# Designing a nanobody against a bacterial VRR-NUC protein

The target is a bacterial VRR-NUC domain-containing protein: MKESEIQAQIRDYLRWTGWFVVKIHQSLGSYRGIADLYALRDGQHVWIEVKRPDGRQSEYQKRFQRDIEKHGGTYILARSVADVEHLAGEKQLQLDRR

The starting binder is this nanobody, numbered sequentially along its chain: EVQLQASGGGFVQPGGSLRLSCAASGASISEYDMGWFRQAPGKEREFVSAINNRDNPFHYYADSVKGRFTISRDNSKNTVYLQMNSLRAEDTATYYCAWLEDDDDDTYYYYWGQGTQVTVSS

Computed backbone of the complex, before any changes:
């Protein structure tokens, strides 16, 4: 399966489950190694890098991941919809402070 | 223009099964991604399942129903189904059939009709 097809399936799952999803189009001036998708729901946000099962992060992508996580952000390396299915159940985190 | 009518709900004991149907009129479901949502009293509407419009479709499930529920579509009958097995009390809700209109710029809209009540109780 092509990486673009995996990305579309992940995007569609997140949309069905209530996330606002932005596809990041890299261009001149983009942060090197920036993830493929950014998703936002109820103040929660996650960066998602999409890879085929045999794909690897570049060194720039690993650096981006480290920078996000160092600053308290959430980063997911996803190879299928299964890797983001838990995001539909993030209600536990939101309910802690209701 | 498109109208969706969900049906097949009812009362069932825990562990039981129900099959929901969503008949569409005014357009062909073959052109749309179709889905199911549910809403329990006092809670927000939540995603249950969806099926895309490909010939070899991809099926989406919320974690809470995966392995118990099966979504399918029959384009010749313009109908989407939700087979619900191993029902639990937490599955009690009004179930809504929906279709998703998506454009190429990441803009999308859900449209749904009247729901059907599912009550799982001893």
């Amino acid at each position: 399966m092509k990486e673009s097809e995996i990305q579309a399936q992940i995007r569609d799952y997140l949309r069905w489950t209530g996330w606002f999803v932005v596809k990041i189009h890299q261009s001149l001036g983009s942060y090197r190694g920036i993830a493929d998708l950014y998703a936002l729901r109820d103040g929660q946000h996650v960066w998602i890098e999409v890879k085929r099962p045999d794909g690897r992060q570049s060194e720039y992508q690993k650096r981006f991941q480290r920078d996000i996580e160092k600053h308290g952000g959430t980063y997911i390396l996803a190879r299928s919809v299964a890797d983001v299915e838990h995001l539909a159940g993030e209600k536990q985190l939101q309910l802690d402070r209701r | 223009e498109v109208q969706l009518q969900a049906s097949g709900g009812g009362f069932v004991q825990p562990g039981g099964s129900l099959r929901l149907s969503c008949a569409a009129s005014g357009a062909s479901i073959s052109e749309y991604d179709m889905g199911w949502f549910r809403q329990a009293p006092g809670k927000e509407r939540e995603f249950v399942s969806a099926i895309n419009n490909r010939d070899n479709p991809f099926h989406y499930y919320a974690d809470s129903v995966k392995g118990r529920f099966t979504i399918s579509r029959d384009n010749s009958k313009n109908t989407v189904y939700l087979q619900m097995n191993s029902l639990r009390a937490e599955d009690t809700a009004t179930y809504y059939c929906a279709w998703l209109e998506d454009d190429d710029d990441d803009t999308y809209y859900y449209y749904w009709g009247q729901g059907t009540q599912v009550t799982v109780s001893s």

All the structures and binding effects here come from computation, not from measurement.

Round 1. The starting design is the first baseline, and F58M changes its CDR2 loop. The binder's Phe58 rests against the target's Gln9 and Val81, and the replacement trades that ring for a flexible chain. F58M is a predicted loss for binding, so Phe58 stays. The variant has no reliable pose from which to read contacts, but methionine may fit this patch less well than a flat, rigid ring.

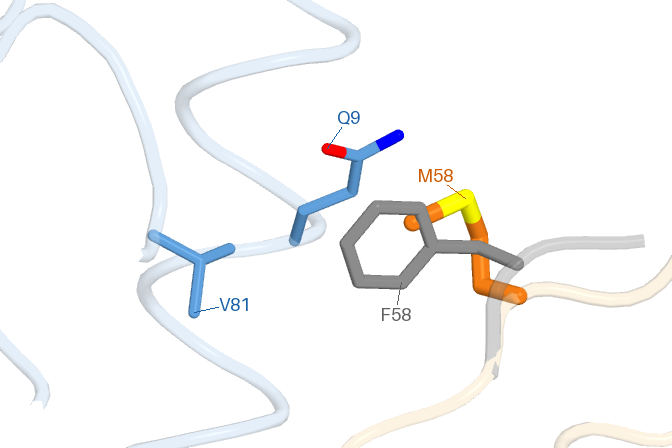
F58M beside the target's Gln9 and Val81, with the old side chain in gray, the new one in orange and target residues in blue. In every panel, a dashed line is a polar contact in that particular model; the description keeps to bonds found in a majority of the models.

Round 2. G35K puts a long, charged side chain in CDR1, where the binder's Gly35 only grazes the target's Trp16. The replacement is worth a look because it is predicted to impair binding severely, and the baseline keeps its glycine. No trustworthy pose emerges. There is probably too little room for lysine beside Trp16, and burying its charge there would be costly.

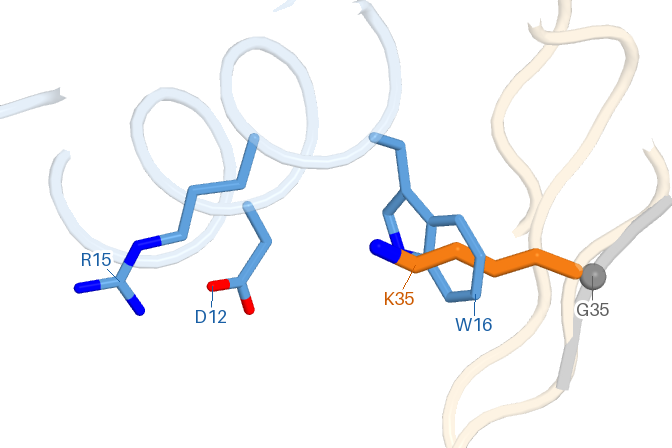
G35K, laid onto the earlier design's pose, with the target's Asp12, Arg15 and Trp16.

Round 3. L100M alters CDR3, where the binder's Leu100 lies against the target's Trp16. The modelled interaction gains strength over the baseline, and L100M is carried forward. Met100 still touches Trp16 and also reaches the target's Asp12. Its longer, unbranched chain likely follows the surface of the target helix more closely while staying hydrophobic.

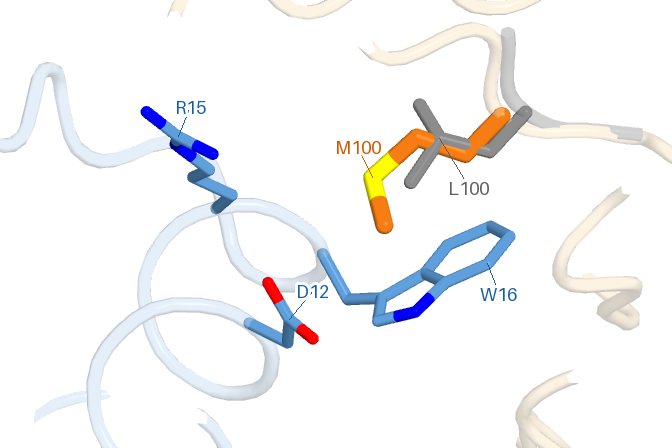
L100M with the target's Asp12, Arg15 and Trp16.

Round 4. D33V removes a negative charge from CDR1, where the binder's Asp33 sits near the target's similarly charged Asp12. Given D33V, predicted binding drops, and the baseline is unchanged. Val33 leans on the target's Trp16, while the binder's Phe37 picks up the target's Leu93 and Leu95 and the binder's Glu44 meets the target's Gln92. These changes look favorable and do not explain the result, though the distant contacts hint that this variant sits differently on the target.

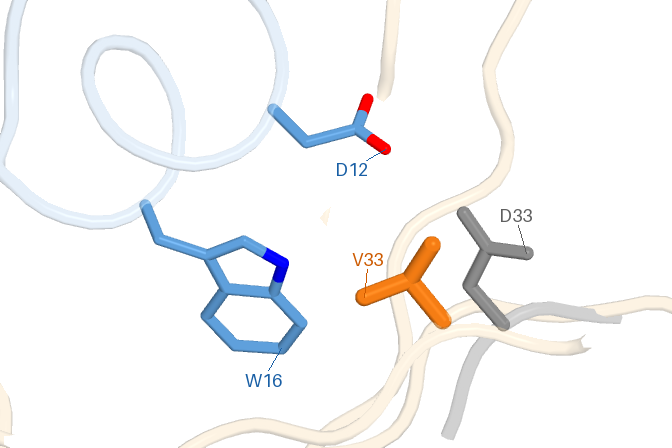
D33V with the target's Asp12 and Trp16.

Round 5. F58Y adds a hydroxyl to the binder's Phe58, the CDR2 ring that touches the target's Gln9 and Val81. Under F58Y, computed affinity goes down, so the replacement is set aside. Tyr58 keeps the same partners. Over in CDR3, the binder's Asp103 gains a backbone hydrogen bond with the target's Arg15, and its Asp104 forms a salt bridge with the target's Arg11. The contacts give no clear cause, but the hydroxyl may be poorly accommodated near the nonpolar Val81.

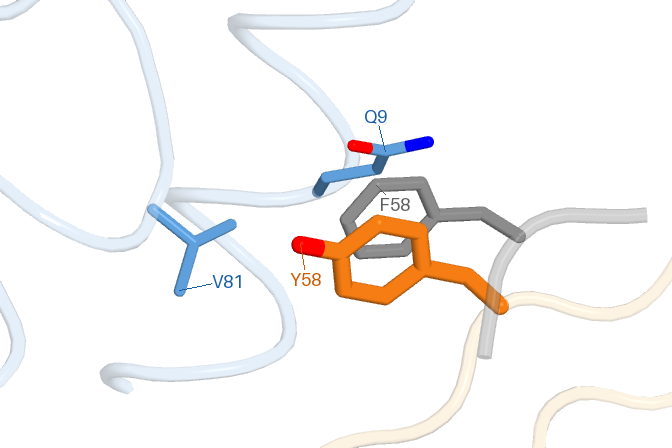
F58Y with the target's Gln9 and Val81.

Round 6. Y110F takes the hydroxyl off the binder's Tyr110 in CDR3. In the starting design, this tyrosine touches the target's Trp16 and hydrogen bonds to the target backbone at Arg15 and Trp16, but in the current baseline it has no consistent contact. Y110F is a predicted gain for binding and joins L100M in the baseline. Phe110 settles against Arg15 and Trp16, and the binder's Asp105 gains salt bridges to the target's Arg11 and Lys23. With no hydroxyl needing water or a partner, the ring can plausibly tuck closer to the helix.

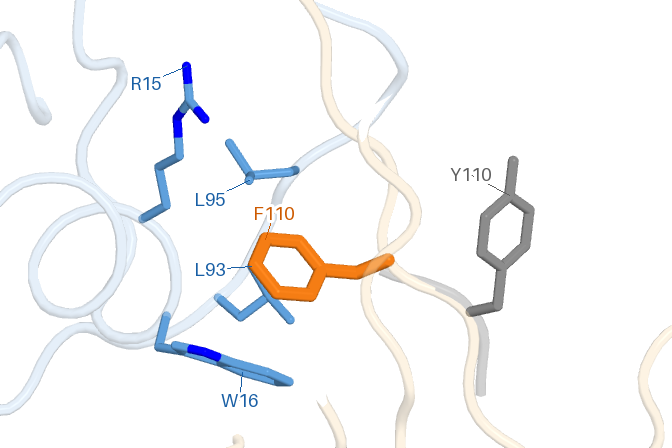
Y110F, with the old binder laid onto the new pose, near the target's Arg15, Trp16, Leu93 and Leu95.

Round 7. D33V is now made on the baseline containing Phe110, where the binder's Asp33 still lies near the target's Asp12. It deserves attention because it improves predicted binding, and it is carried forward. Val33 and the binder's Ala98 both come into contact with the target's Trp16, while the binder's Tyr60 presses against Asp12 and hydrogen bonds to it. Trading charge repulsion for hydrophobic contact probably helps, but only in suitable surroundings. Y110F is the sole difference from round 4, so the predicted effect of Val33 depends on position 110, perhaps because both side chains meet the same tryptophan.

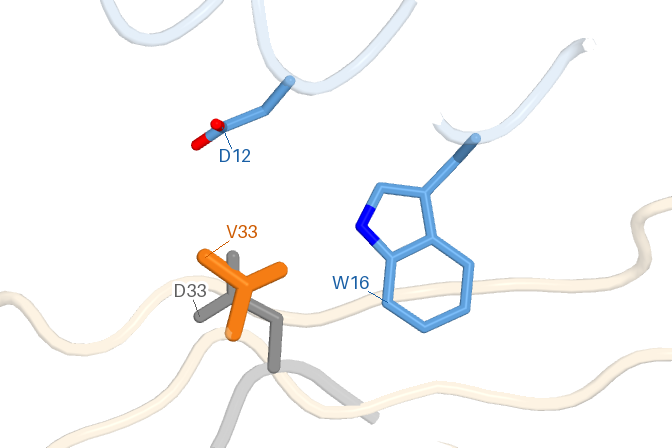
D33V with the target's Asp12 and Trp16 drawn alongside.

Round 8. Y109K swaps an aromatic ring for a positive charge in CDR3, where the binder's Tyr109 makes no lasting contact with the target. The modelled interaction keeps about the strength of the baseline, and the replacement is not adopted. Lys109 finds no stable partner either, which likely explains the tolerance. The binder's Tyr60 lets go of the target's Asp12 and hydrogen bonds to the backbone of the target's Gln9 instead.

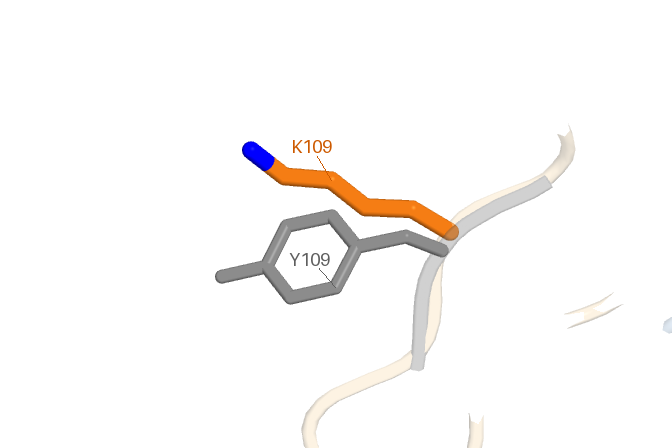
Y109K, with no target residue close enough to be drawn.

Round 9. M34N places a shorter, polar side chain in CDR1, where the binder's Met34 just brushes the target's Trp16. Given M34N, predicted binding stays roughly level, and Met34 remains. Asn34 is equally peripheral to Trp16, suggesting that this side chain contributes little to the interface. The hydrogen bond from the binder's Tyr60 to the target's Asp12 disappears at no evident cost.

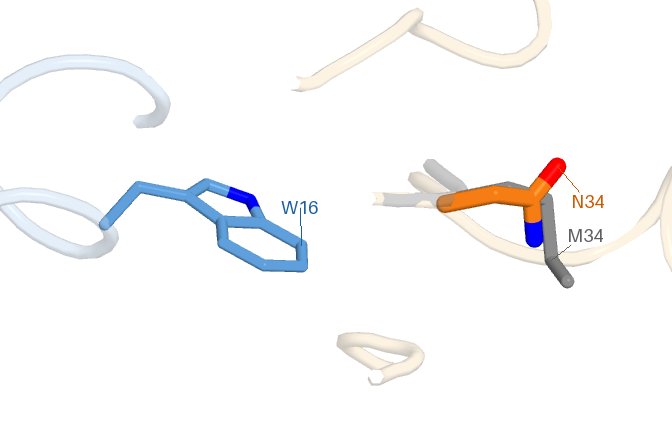
M34N with the target's Trp16.

Round 10. Y108K replaces the binder's Tyr108, a CDR3 residue that lies along the target's Arg15 and hydrogen bonds to the backbone of the target's Trp19. Under Y108K, predicted affinity falls steeply, and the baseline stands. Lys108 still touches Arg15, but it brings a like charge close and lacks the bond to Trp19. Elsewhere, the binder's Tyr109 gains a hydrogen bond to the target's Arg98, while its Tyr60 loses the one to the target's Asp12. Losing the ring and its link to the target backbone is the likely cost, with repulsion possibly adding to it.

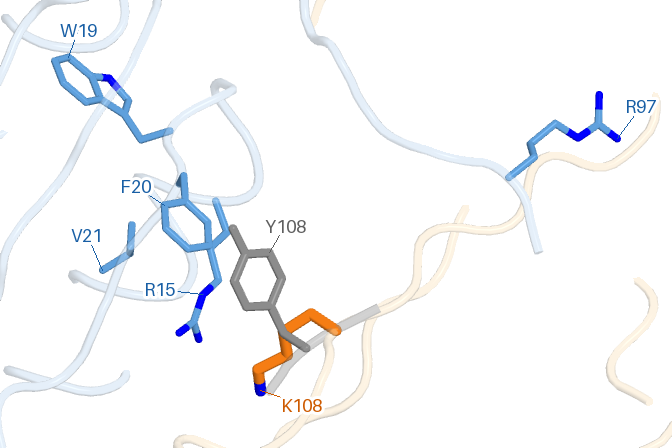
Y108K with the target's Arg15, Trp19, Phe20, Val21 and Arg97.

Round 11. Y108V puts a small, uncharged side chain in place of the same binder tyrosine, which spans the target's Arg15 and Trp19. Y108V is a large predicted loss for binding and is dropped. The variant cannot be placed on the target with confidence, so its contacts are unknown. Still, the result suggests that charge is not the whole story at this position, since valine has neither the ring to cover Arg15 nor a hydroxyl to reach Trp19.

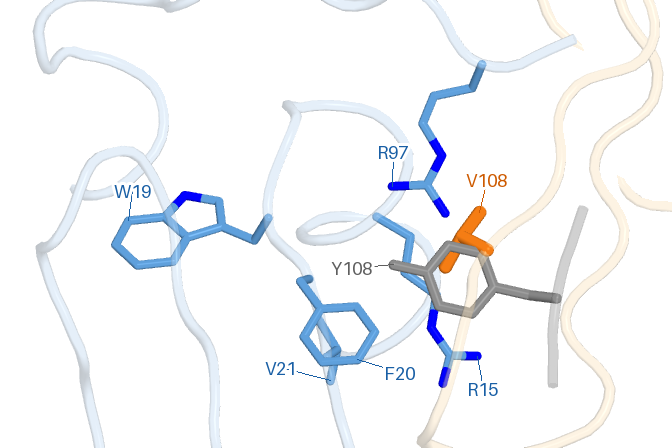
Y108V, laid onto the earlier design's pose, with the target's Arg15, Trp19, Phe20, Val21 and Arg97.

Round 12. F110L exchanges the binder's Phe110, which sits against the target's Arg15 and Trp16, for a smaller aliphatic residue. The replacement is instructive because it greatly impairs computed binding, and Phe110 is retained. Leu110 touches Trp16 but no longer Arg15. The binder's Arg54 also loses its salt bridge to the target's Glu5 and ends up near the target's like-charged Arg11, while the binder's Tyr60 gains a hydrogen bond to the target backbone at Gln9. Together with round 6, this suggests that the site suits a plain aromatic ring broad enough to meet both Arg15 and Trp16.

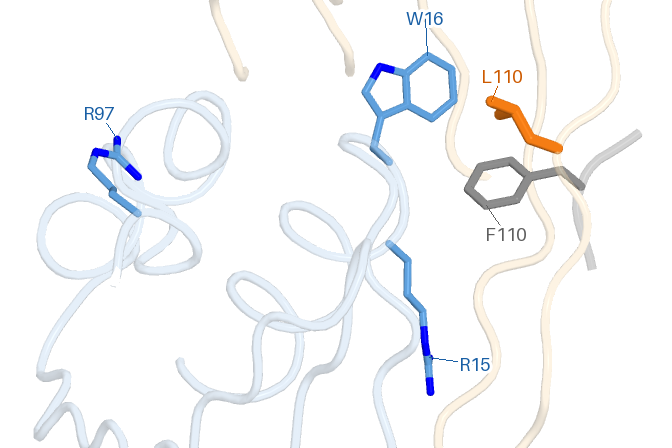
F110L with the target's Arg15, Trp16 and Arg97.

Round 13. Y108I introduces a hydrophobic residue somewhat larger than valine where the binder's Tyr108 meets the target's Arg15 and the Trp19 backbone. The modelled interaction loses a great deal of strength against the baseline, which keeps its tyrosine. There is no dependable pose to inspect. Lysine, valine and isoleucine all lack both the ring and the hydroxyl, so either feature, or the pair, could be what matters.

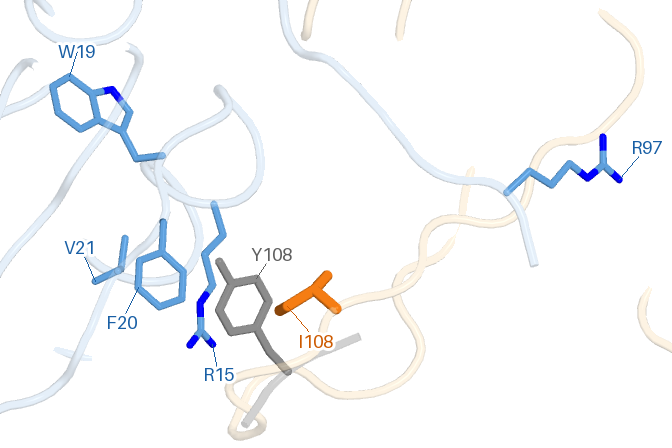
Y108I, laid onto the earlier design's pose, with the target's Arg15, Trp19, Phe20, Val21 and Arg97.

Round 14. F58I puts a branched aliphatic side chain in CDR2, where the binder's Phe58 covers the target's Gln9 and Val81. Given F58I, predicted binding drops sharply, and the baseline is unchanged. Ile58 holds on to Gln9 but misses Val81. The binder's Asp106 now touches and hydrogen bonds to the target's His25, while its Tyr60 loses the hydrogen bond to the target's Asp12. With methionine and tyrosine also faring worse, the site seems to favor the reach and shape of a ring with no polar tip.

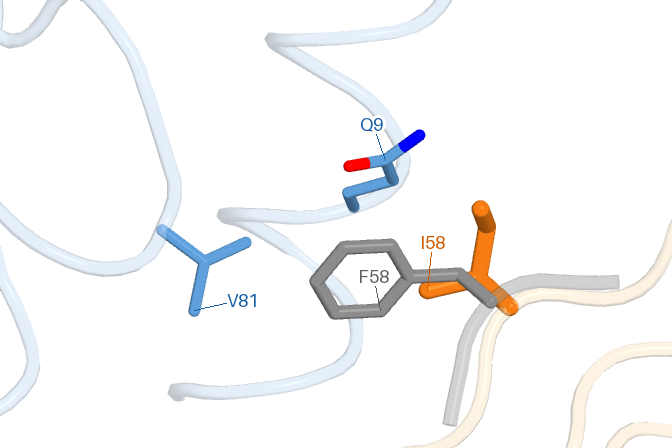
F58I with the target's Gln9 and Val81.

Round 15. D105N neutralizes the binder's Asp105 in CDR3, which in this baseline only skims the target's His25. Under D105N, computed affinity holds about steady, and Asp105 stays. Asn105 has no persistent contact with the target. The salt bridges that Asp105 makes in round 6 are already absent from the baseline, so there is probably little to lose by removing the charge.

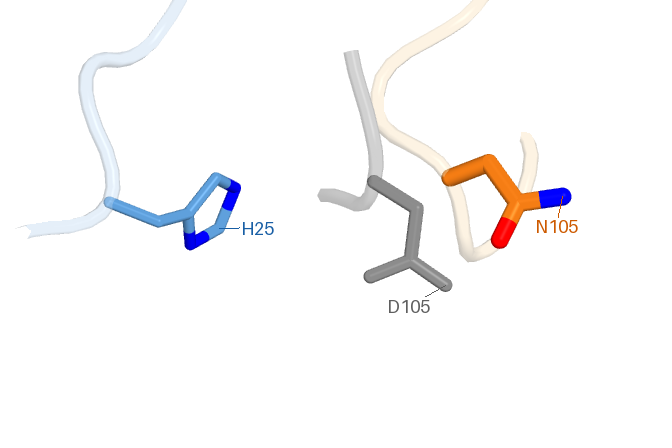
D105N with the target's His25.

Round 16. R54N shortens and neutralizes the binder's Arg54, a CDR2 residue that forms a salt bridge with the target's Glu5. R54N is predicted to be roughly binding-neutral and is not carried forward. Asn54 has no regular partner on the target, and the binder's Tyr60 loses its packing and hydrogen bond with the target's Asp12. The salt bridge apparently adds little, as is common when water competes for the charged groups.

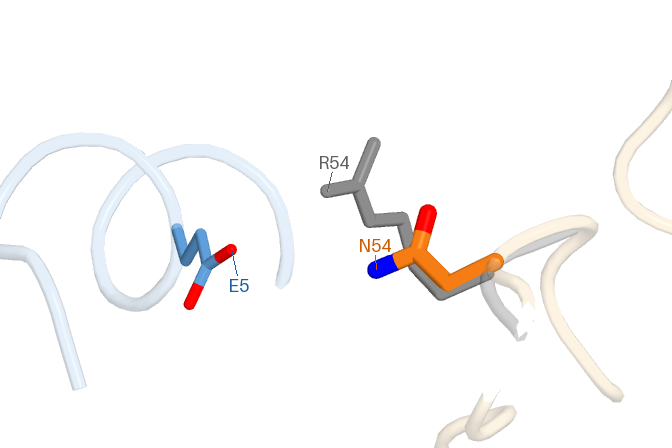
R54N with the target's Glu5.

The best design overall is the one from round 7, carrying D33V, L100M and Y110F. It is predicted to bind far better than the starting nanobody, with moderate confidence in its modelled interface.

Its sequence is: EVQLQASGGGFVQPGGSLRLSCAASGASISEYVMGWFRQAPGKEREFVSAINNRDNPFHYYADSVKGRFTISRDNSKNTVYLQMNSLRAEDTATYYCAWMEDDDDDTYYFYWGQGTQVTVSS

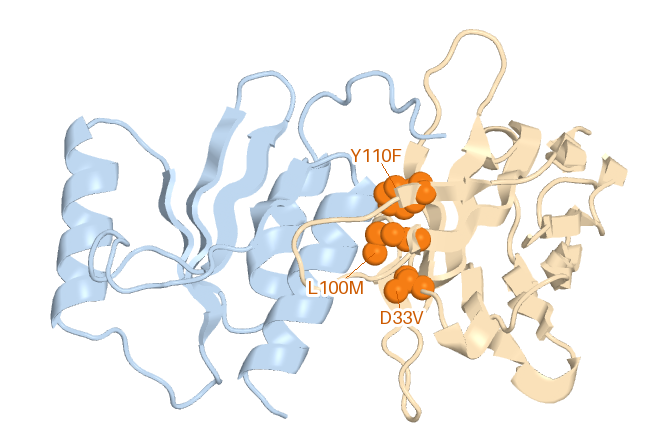
The whole final complex, with the target in pale blue, the binder in pale orange and the side chains from D33V, L100M and Y110F as orange spheres.

The predictions favor a binder that surrounds the target's Trp16 with nonpolar side chains. Here those are the binder's Val33, Phe37, Phe47, Ala50, Ala98, Met100 and Phe110. Methionine is preferred to leucine at position 100, and phenylalanine to tyrosine or leucine at 110. Valine is preferred to aspartate at 33 only once Phe110 is in place. Nearby Gly35 is best left small, judging from the one replacement tried there.

Around that core, the predictions favor particular aromatic residues. The binder's Tyr108 covers the target's Arg15 and bonds to the target backbone at Trp19, while the binder's Phe58 spans the target's Gln9 and Val81. The binder's Tyr60 lies along the target's Gln9, Asp12 and Tyr13, although its hydrogen bond to Asp12 appears dispensable. Binder positions 34, 54, 105 and 109 each tolerate the replacement tried. The changes to avoid, according to the predictions, are a long, charged residue at 35, a hydroxyl on the ring at 58 or 110, and the loss of the aromatic ring at 58, 108 or 110.